# Designing a minibinder against a Herbaspirillum invasion protein

The target was an invasion protein from Herbaspirillum, or possibly one domain of it.

Target sequence: MYRPYKALILGATLASTLCAAPAGAANLCFEQAGARYGVSPLILQAIAQQESGMNPRALNRNRNGTRDIGIMQINSSWLGFLARYRISESDLLDACTNIHVGAWILGSNFQRMGVSWEALGAYNAVSPEKRARYATQVIARLRHLLREAR

Starting binder sequence: MTTREKIDYLLDLLFDEDLDLSDDTKKALLDAIDQLMIFGPNDDGKLGYAGTAEARRGLNQPFA

Co-folded model of the target and the binder:
Amino acid sequence: MYRPYKALILGATLASTLCAAPAGAANLCFEQAGARYGVSPLILQAIAQQESGMNPRALNRNRNGTRDIGIMQINSSWLGFLARYRISESDLLDACTNIHVGAWILGSNFQRMGVSWEALGAYNAVSPEKRARYATQVIARLRHLLREAR
Amino acid sequence: MTTREKIDYLLDLLFDEDLDLSDDTKKALLDAIDQLMIFGPNDDGKLGYAGTAEARRGLNQPFA
């Protein structure tokens, strides 16, 4: 099966009057998605911070013509699959929908590859070196989240 | 120790520049952190997130 990988390309921030969702509402979506797909809500939050800075409206264009969409930066190559579940590109701008899709991707990686550093990195990259680099970045974000919660 | 406290401790070891950890040790710490986040009991000792019947159903029937 084709597994899309995401290239981190810094794109122009879209001009938006969007107010960020309150932290409490986003926390509930992370908790619900984590429970449903078998992944830690804290690691999902760390991914969202790494990918978009918690911005549900983030949109980045990749060199191969795909886009990374929303708070978890879901790659547009998933849209064909997501259409079966009536999830459109515009639906991915809803933070909670986007978080659920990201959690399913990560949970599927863990199911297929085992719970591991490399499976976490596979959320973003294909090569082992890039997977390791990404996983290190996400874990550093996790450390910050845990320290702020102290 | 709670699951969160265990994770904090392991992260402190992983990022402690004075410990000069081998690559194999760093990998083992990260694997332990991942396992605790996914399978460890939450702070009140209840079941974690992975390996539950809910997670198995969710992965097979997503976005319901």

All structures and effects on binding described here were computed, not measured.

## The binder's helices and C-terminal tail

The first variant, Glu54Lys in the binder's third helix, ranked lower than the starting design. The change reversed a charge, but neither sequence could be placed reliably on the target, so no contact could explain the difference. The starting design remained the template, meaning the best design so far and the one on which each new change was made.

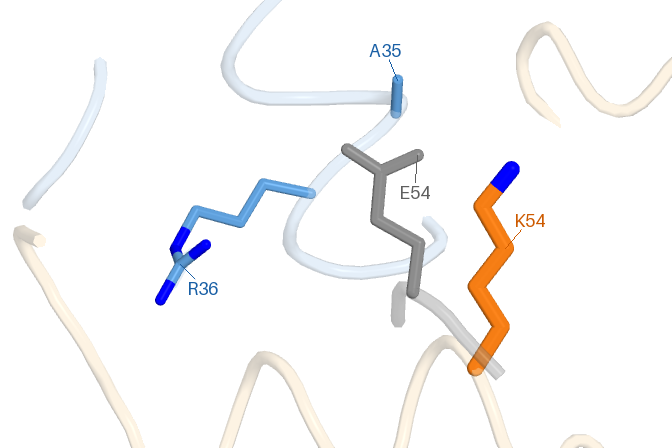
Glu54Lys is shown near target Ala35 and Arg36, with the old side chain in gray, the new one in orange and target residues in blue. Here and below, any dashes link polar atoms that lie close in one sampled model; the text goes by what most predictions agree on, which may be fewer bonds.

Phe39Gln, in the second helix, was expected to reduce affinity. It exchanged an aromatic ring for a polar amide, which offers less nonpolar surface to bury. With the binding mode still unsettled, it was unclear whether that was the cause.

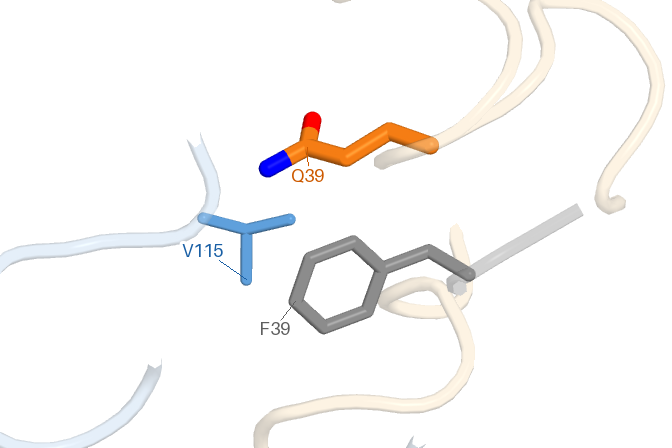
Phe39Gln is shown with target Val115.

Phe15Tyr left the ranking about where it was. This first-helix change kept the ring and added only a hydroxyl. Neither version had a dependable position on the target, and the template kept its phenylalanine.

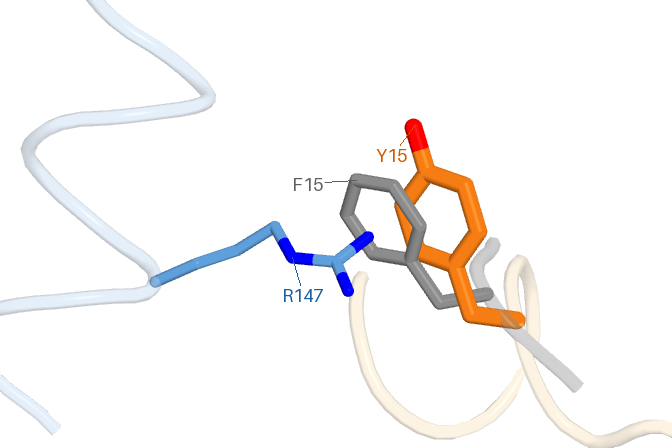
Phe15Tyr is shown with target Arg147, with the old binder superimposed on the new pose.

In the third helix, Gly58Val was predicted to destabilize the complex. Valine adds branched bulk where glycine has no side chain, and it restricts the backbone. Either effect might have mattered, but the models were too uncertain to tell.

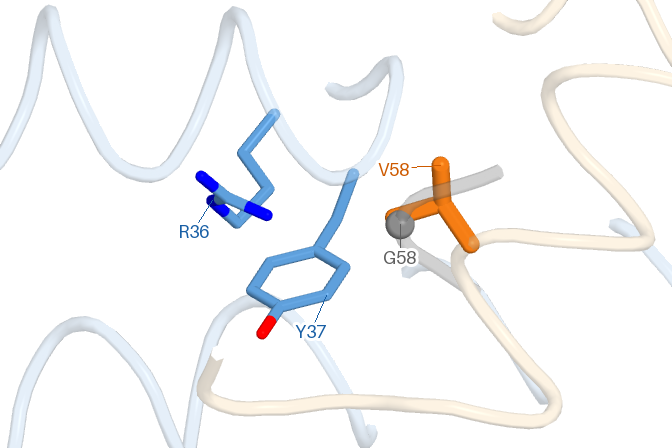
Gly58Val is shown beside target Arg36 and Tyr37.

Pro62Leu, in the binder's C-terminal tail, ranked below the template. Leucine is larger and more flexible than proline, whose ring constrains the backbone. No trustworthy contacts were available to interpret the result.

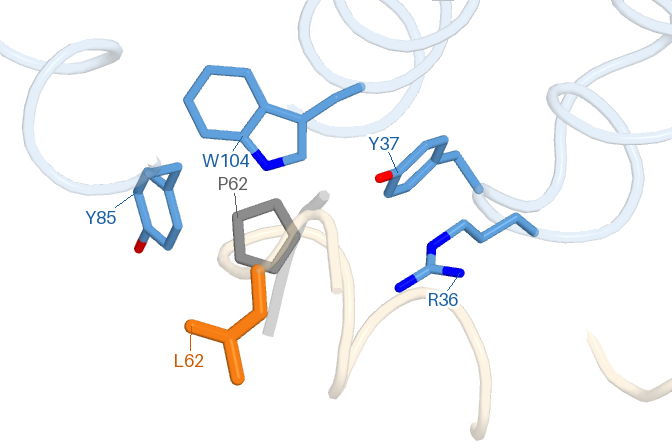
Pro62Leu is shown with target Arg36, Tyr37, Tyr85 and Trp104.

With Ala55Tyr, affinity was expected to fall. A large aromatic group replaced a methyl group in the third helix, and the binder's placement remained in doubt.

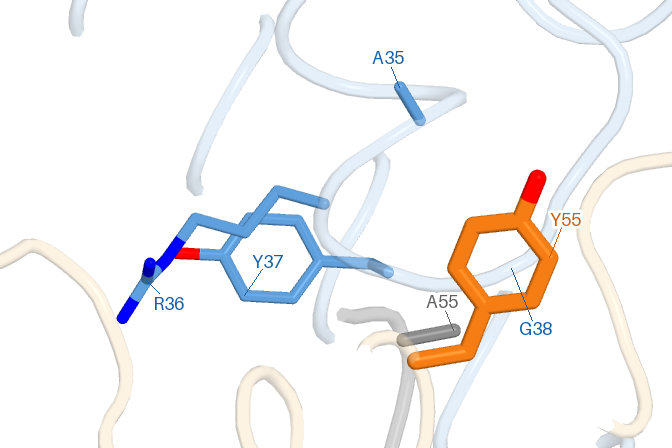
Ala55Tyr is shown beside target Ala35, Arg36, Tyr37 and Gly38.

Leu59Ala, in the same helix, also ranked lower. Trimming leucine to alanine removed most of a hydrophobic side chain, a plausible cost, although the models could not establish what it had touched.

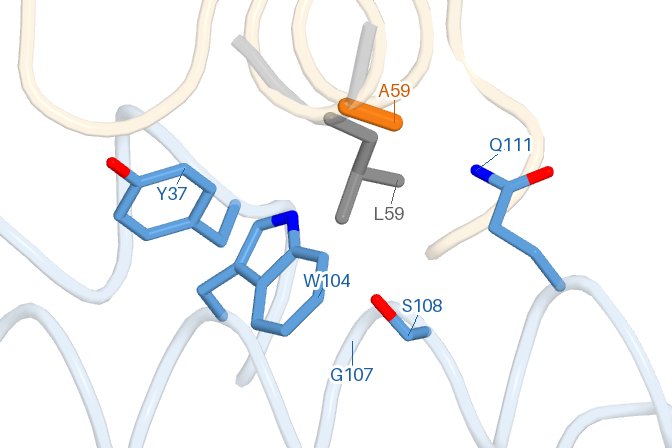
Leu59Ala is shown with target Tyr37, Trp104, Gly107, Ser108 and Gln111.

Pro62Ile was predicted to destabilize the complex, again without a reliable binding mode. Since leucine and isoleucine both fared worse here, proline's shape or rigidity may have counted for more than extra hydrophobic bulk.

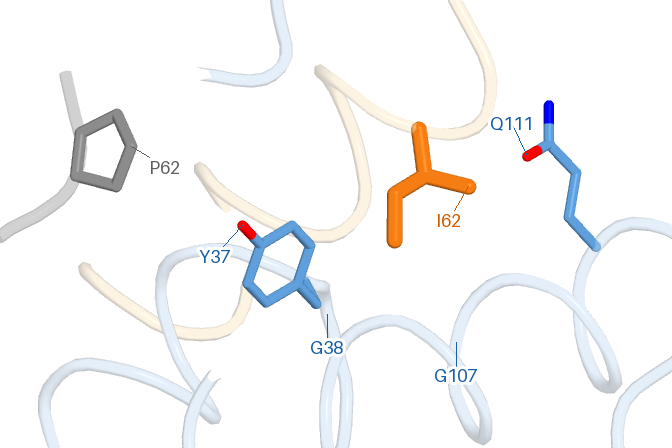
Pro62Ile is shown with target Tyr37, Gly38, Gly107 and Gln111, with the old binder superimposed on the new pose.

## The binder's second helix and the target's loops

Gln35Val made little difference to predicted affinity. Replacing this polar side chain with a small hydrophobic one left the binder's position unresolved, and the starting design was still the template.

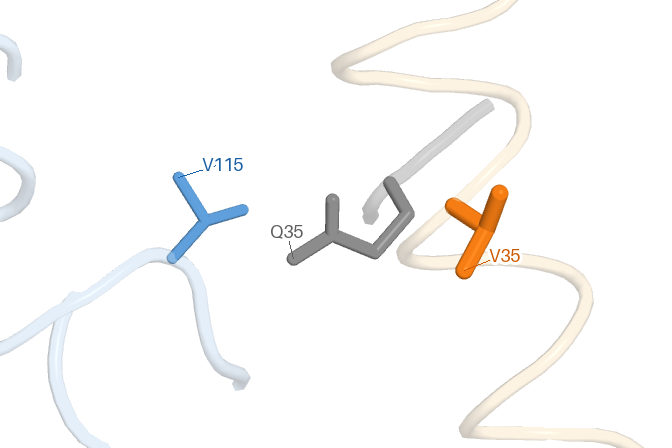
Gln35Val is shown near target Val115.

Ile38Tyr ranked higher and became the new template. Whereas the isoleucine version had no settled position, this variant docked with confidence. Binder Tyr38 lay against target Val39, Ser40, Phe110 and Val115, and formed a hydrogen bond to the backbone of Ser40. Tyrosine pairs a broad ring with a polar tip, so it probably suited a site that offered both hydrophobic side chains and an accessible loop backbone. Isoleucine has no group that could make such a bond.

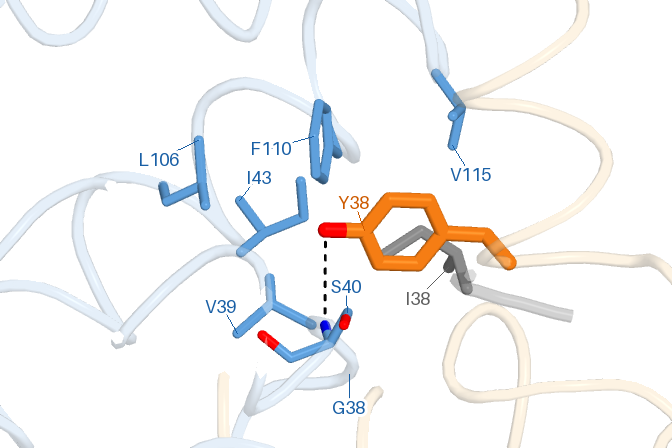
Ile38Tyr is shown among target Gly38, Val39, Ser40, Ile43, Leu106, Phe110 and Val115.

## The binder's first helix and the loop after its second

Phe15Glu, made on the Tyr38 template, was expected to reduce affinity sharply. Binder Phe15 had rested on Thr136, Ile139, Ala140 and Arg143, along one face of a target helix. With glutamate, the binder no longer had a credible placement. A nearby arginine might seem to invite an acidic partner, but this patch apparently called for nonpolar coverage, which the stem of an arginine can also accept.

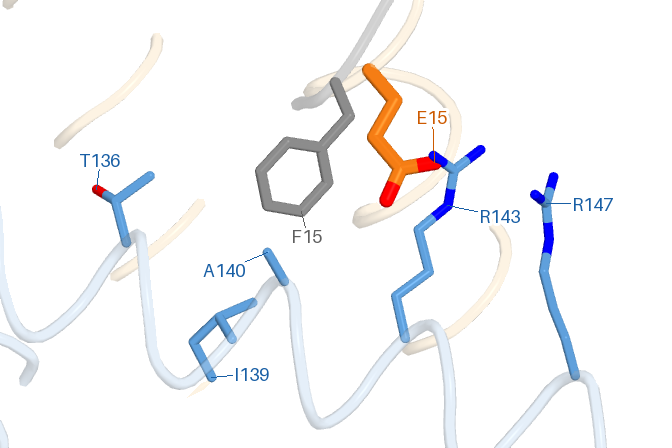
Leaving the earlier design's pose in place, the view overlays Phe15Glu near target Thr136, Ile139, Ala140, Arg143 and Arg147.

Leu11Lys ranked far lower. Binder Leu11, one helical turn from Phe15, had leaned against target Arg143, and the lysine variant could not be docked reliably. The change likely both spoiled a nonpolar contact and brought two positive charges together.

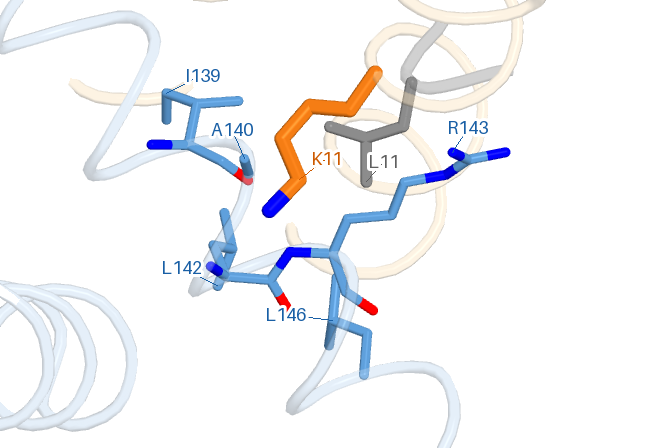
Leu11Lys is superimposed on the earlier design's pose, with target Ile139, Ala140, Leu142, Arg143 and Leu146.

In the loop between the binder's second and third helices, Tyr49Asn was predicted to destabilize the complex. The tyrosine had covered target Gly38, Val39, Ser40 and Pro41, whereas asparagine only grazed Gly34, Ala35, Gly38 and Val39.

Other contacts shifted too. The backbone of binder Lys46 gained a hydrogen bond to target Ser40, Lys46 met target Leu42, and binder Ala50 bonded to target Gly38 backbone to backbone. Binder Asp31, however, stopped packing against target Ser116 and Trp117. The new contacts apparently could not replace a broad ring lying across this shallow loop.

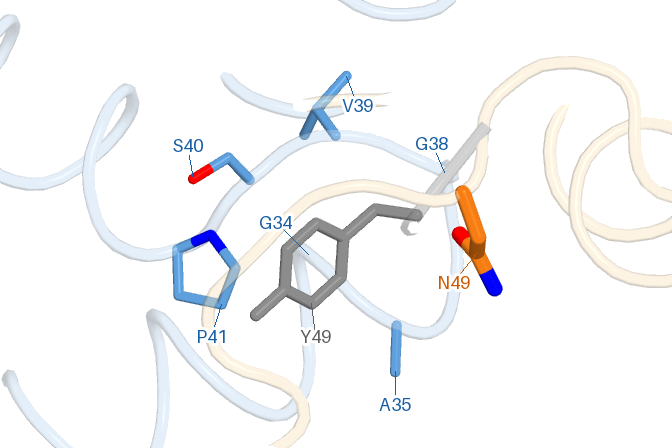
Tyr49Asn is shown with target Gly34, Ala35, Gly38, Val39, Ser40 and Pro41.

Phe15Asn ranked far below the template. The ring's contacts with target Thr136, Ile139, Ala140 and Arg143 gave way to an uncertain binding mode. Asparagine is neutral, which suggested that the result with glutamate had reflected the loss of hydrophobic surface and not just the added charge.

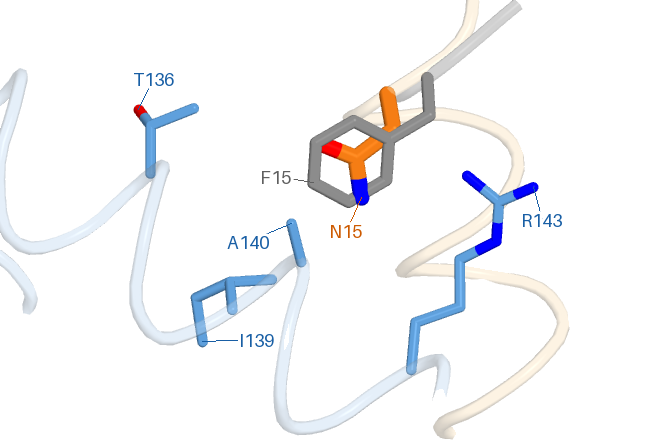
Phe15Asn is shown with target Thr136, Ile139, Ala140 and Arg143.

Phe15Met was expected to reduce affinity, though less severely than the glutamate and asparagine changes. The binder stayed docked, but of the ring's former partners methionine reached only target Arg143. Binder Leu11 picked up target Leu142, and binder Met37 picked up target Ser40. Meanwhile, binder Lys27 lost its contact with target Trp117, and binder Asp31 lost both its packing on Ser116 and its hydrogen bond to the Trp117 backbone.

Hydrophobic character therefore seemed to hold the binder in place, while a flat ring covered the patch more fully. The neutral result for Phe15Tyr was consistent with this, although it came from a design whose placement was uncertain.

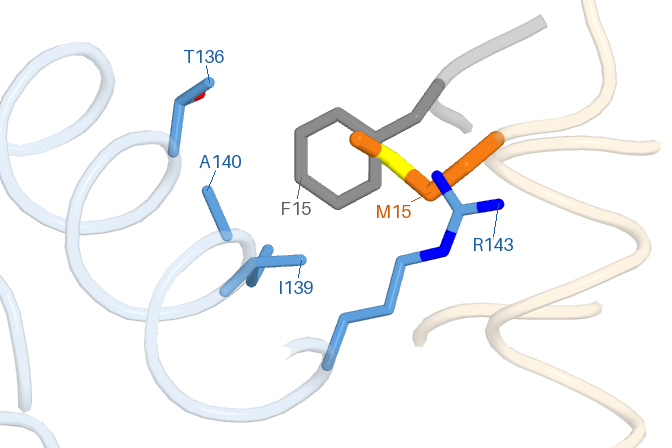
Phe15Met is shown with target Thr136, Ile139, Ala140 and Arg143.

## The binder's third and second helices

Leu59Val ranked lower than the template. Binder Leu59 had touched target Tyr37, Gly107 and Gln111, with its backbone hydrogen-bonded to Trp104. Valine kept all of these and added Ser108, so the local contacts did not explain the outcome. Farther away, binder Asp31 lost its packing on target Trp117, and binder Asp34 lost its hydrogen bond to that residue's backbone. Both valine and alanine are shorter than leucine, so its reach may have helped to seat the binder as a whole.

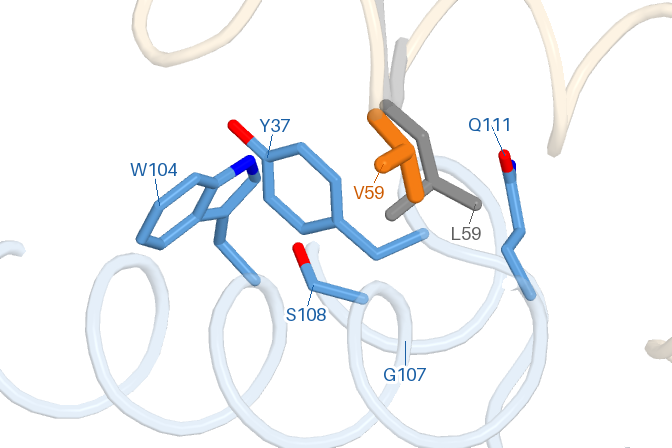
Leu59Val is shown with target Tyr37, Trp104, Gly107, Ser108 and Gln111.

Leu30Asn was predicted to destabilize the complex greatly. From the second helix, binder Leu30 had bridged target Trp117 and Ile139, and with asparagine no dependable arrangement remained. The two side chains are similar in size, so the likely problem was a polar amide placed against hydrophobic partners.

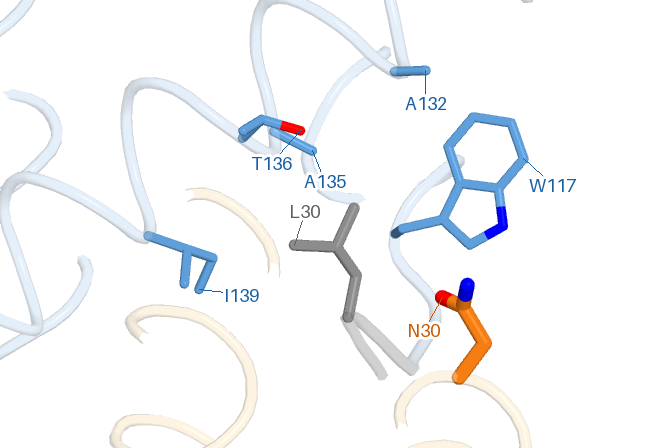
Leu30Asn is superimposed on the earlier design's pose, with target Trp117, Ala132, Ala135, Thr136 and Ile139.

One turn along that helix, Asp34Ile was expected to enhance affinity greatly, and it joined Tyr38 in the template. The aspartate had made a hydrogen bond to the backbone of target Trp117. Isoleucine gave up that bond and nestled against target Trp117, Leu120 and Ile139. Binder Gln35 also gained a contact with target Val115, while binder Tyr49 lost one with Ser40.

Burying a carboxylate means stripping away its water, a cost that a hydrogen bond may not repay. Isoleucine probably avoided that cost while extending the hydrophobic contact already made by binder Leu30.

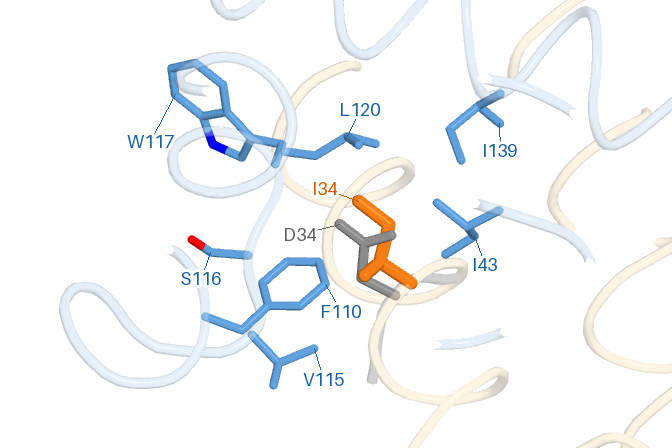
Asp34Ile is shown among target Ile43, Phe110, Val115, Ser116, Trp117, Leu120 and Ile139.

Met37Glu ranked about level with the template and was not carried forward. Binder Met37 had packed against target Leu42 and Leu142. Glutamate instead lay against Ser40 and Ile43 and hydrogen-bonded to Ser40, while binder Tyr49 regained target Ser40 and lost Ala35. The position seemed to border both polar and nonpolar groups, allowing one set of interactions to stand in for the other.

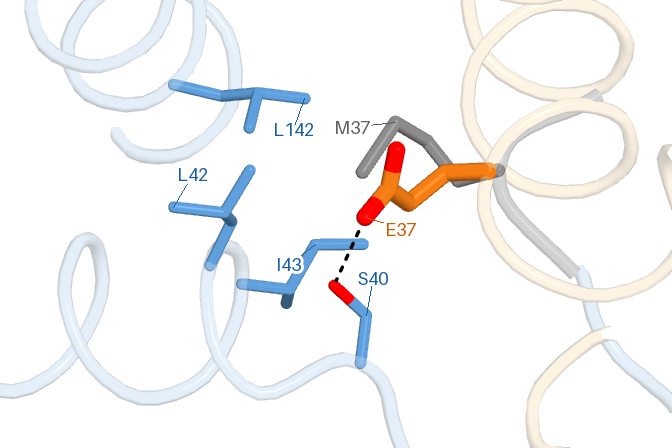
Met37Glu is shown with target Ser40, Leu42, Ile43 and Leu142.

## The interface as a whole

The best design carried Ile38Tyr and Asp34Ile. It ranked far higher than the starting design, and its interface was predicted with confidence.

Final binder sequence: MTTREKIDYLLDLLFDEDLDLSDDTKKALLDAIIQLMYFGPNDDGKLGYAGTAEARRGLNQPFA

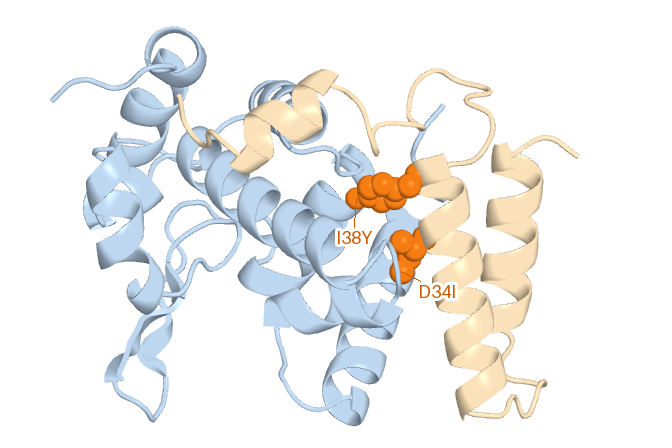
The whole final complex is shown with the target in pale blue, the binder in pale orange and the side chains that differ from the start as orange spheres.

The predictions favored a hydrophobic face on the binder's second helix, with Leu30 and Ile34 covering the patch formed by target Trp117, Leu120 and Ile139. Beside it, they favored tyrosine at binder position 38, where the ring met target Val39, Phe110 and Val115 and the side chain could bond to the Ser40 backbone. Position 37 was more permissive, accepting methionine or glutamate.

On the first helix, the models preferred an aromatic ring at position 15, over target Thr136, Ile139, Ala140 and Arg143, and leucine at position 11, against Arg143. That arginine also formed a salt bridge with binder Asp12, so its charge was satisfied alongside its nonpolar contacts. Elsewhere, the predictions favored the broad ring of binder Tyr49 over the target loop around Gly38 and Pro41, and the full length of Leu59 against target Tyr37, Gly107 and Gln111.

In the modelled tail, binder Pro62 rested on target Tyr85 and Trp104, and Phe63 sat among Tyr37, Leu82, Tyr85, Ile87, Val101 and Trp104. Phe63 was never varied, and Pro62 was changed only before the binder docked reliably, so their importance was less certain.

The predictions argued against small polar or charged side chains at binder positions 15, 30 and 34, lysine at position 11, and smaller replacements for Tyr49 or Leu59. They favored covering the target's hydrophobic patches first, even at the price of a hydrogen bond, and keeping polar groups where the target offered them a polar partner at the edge of those patches.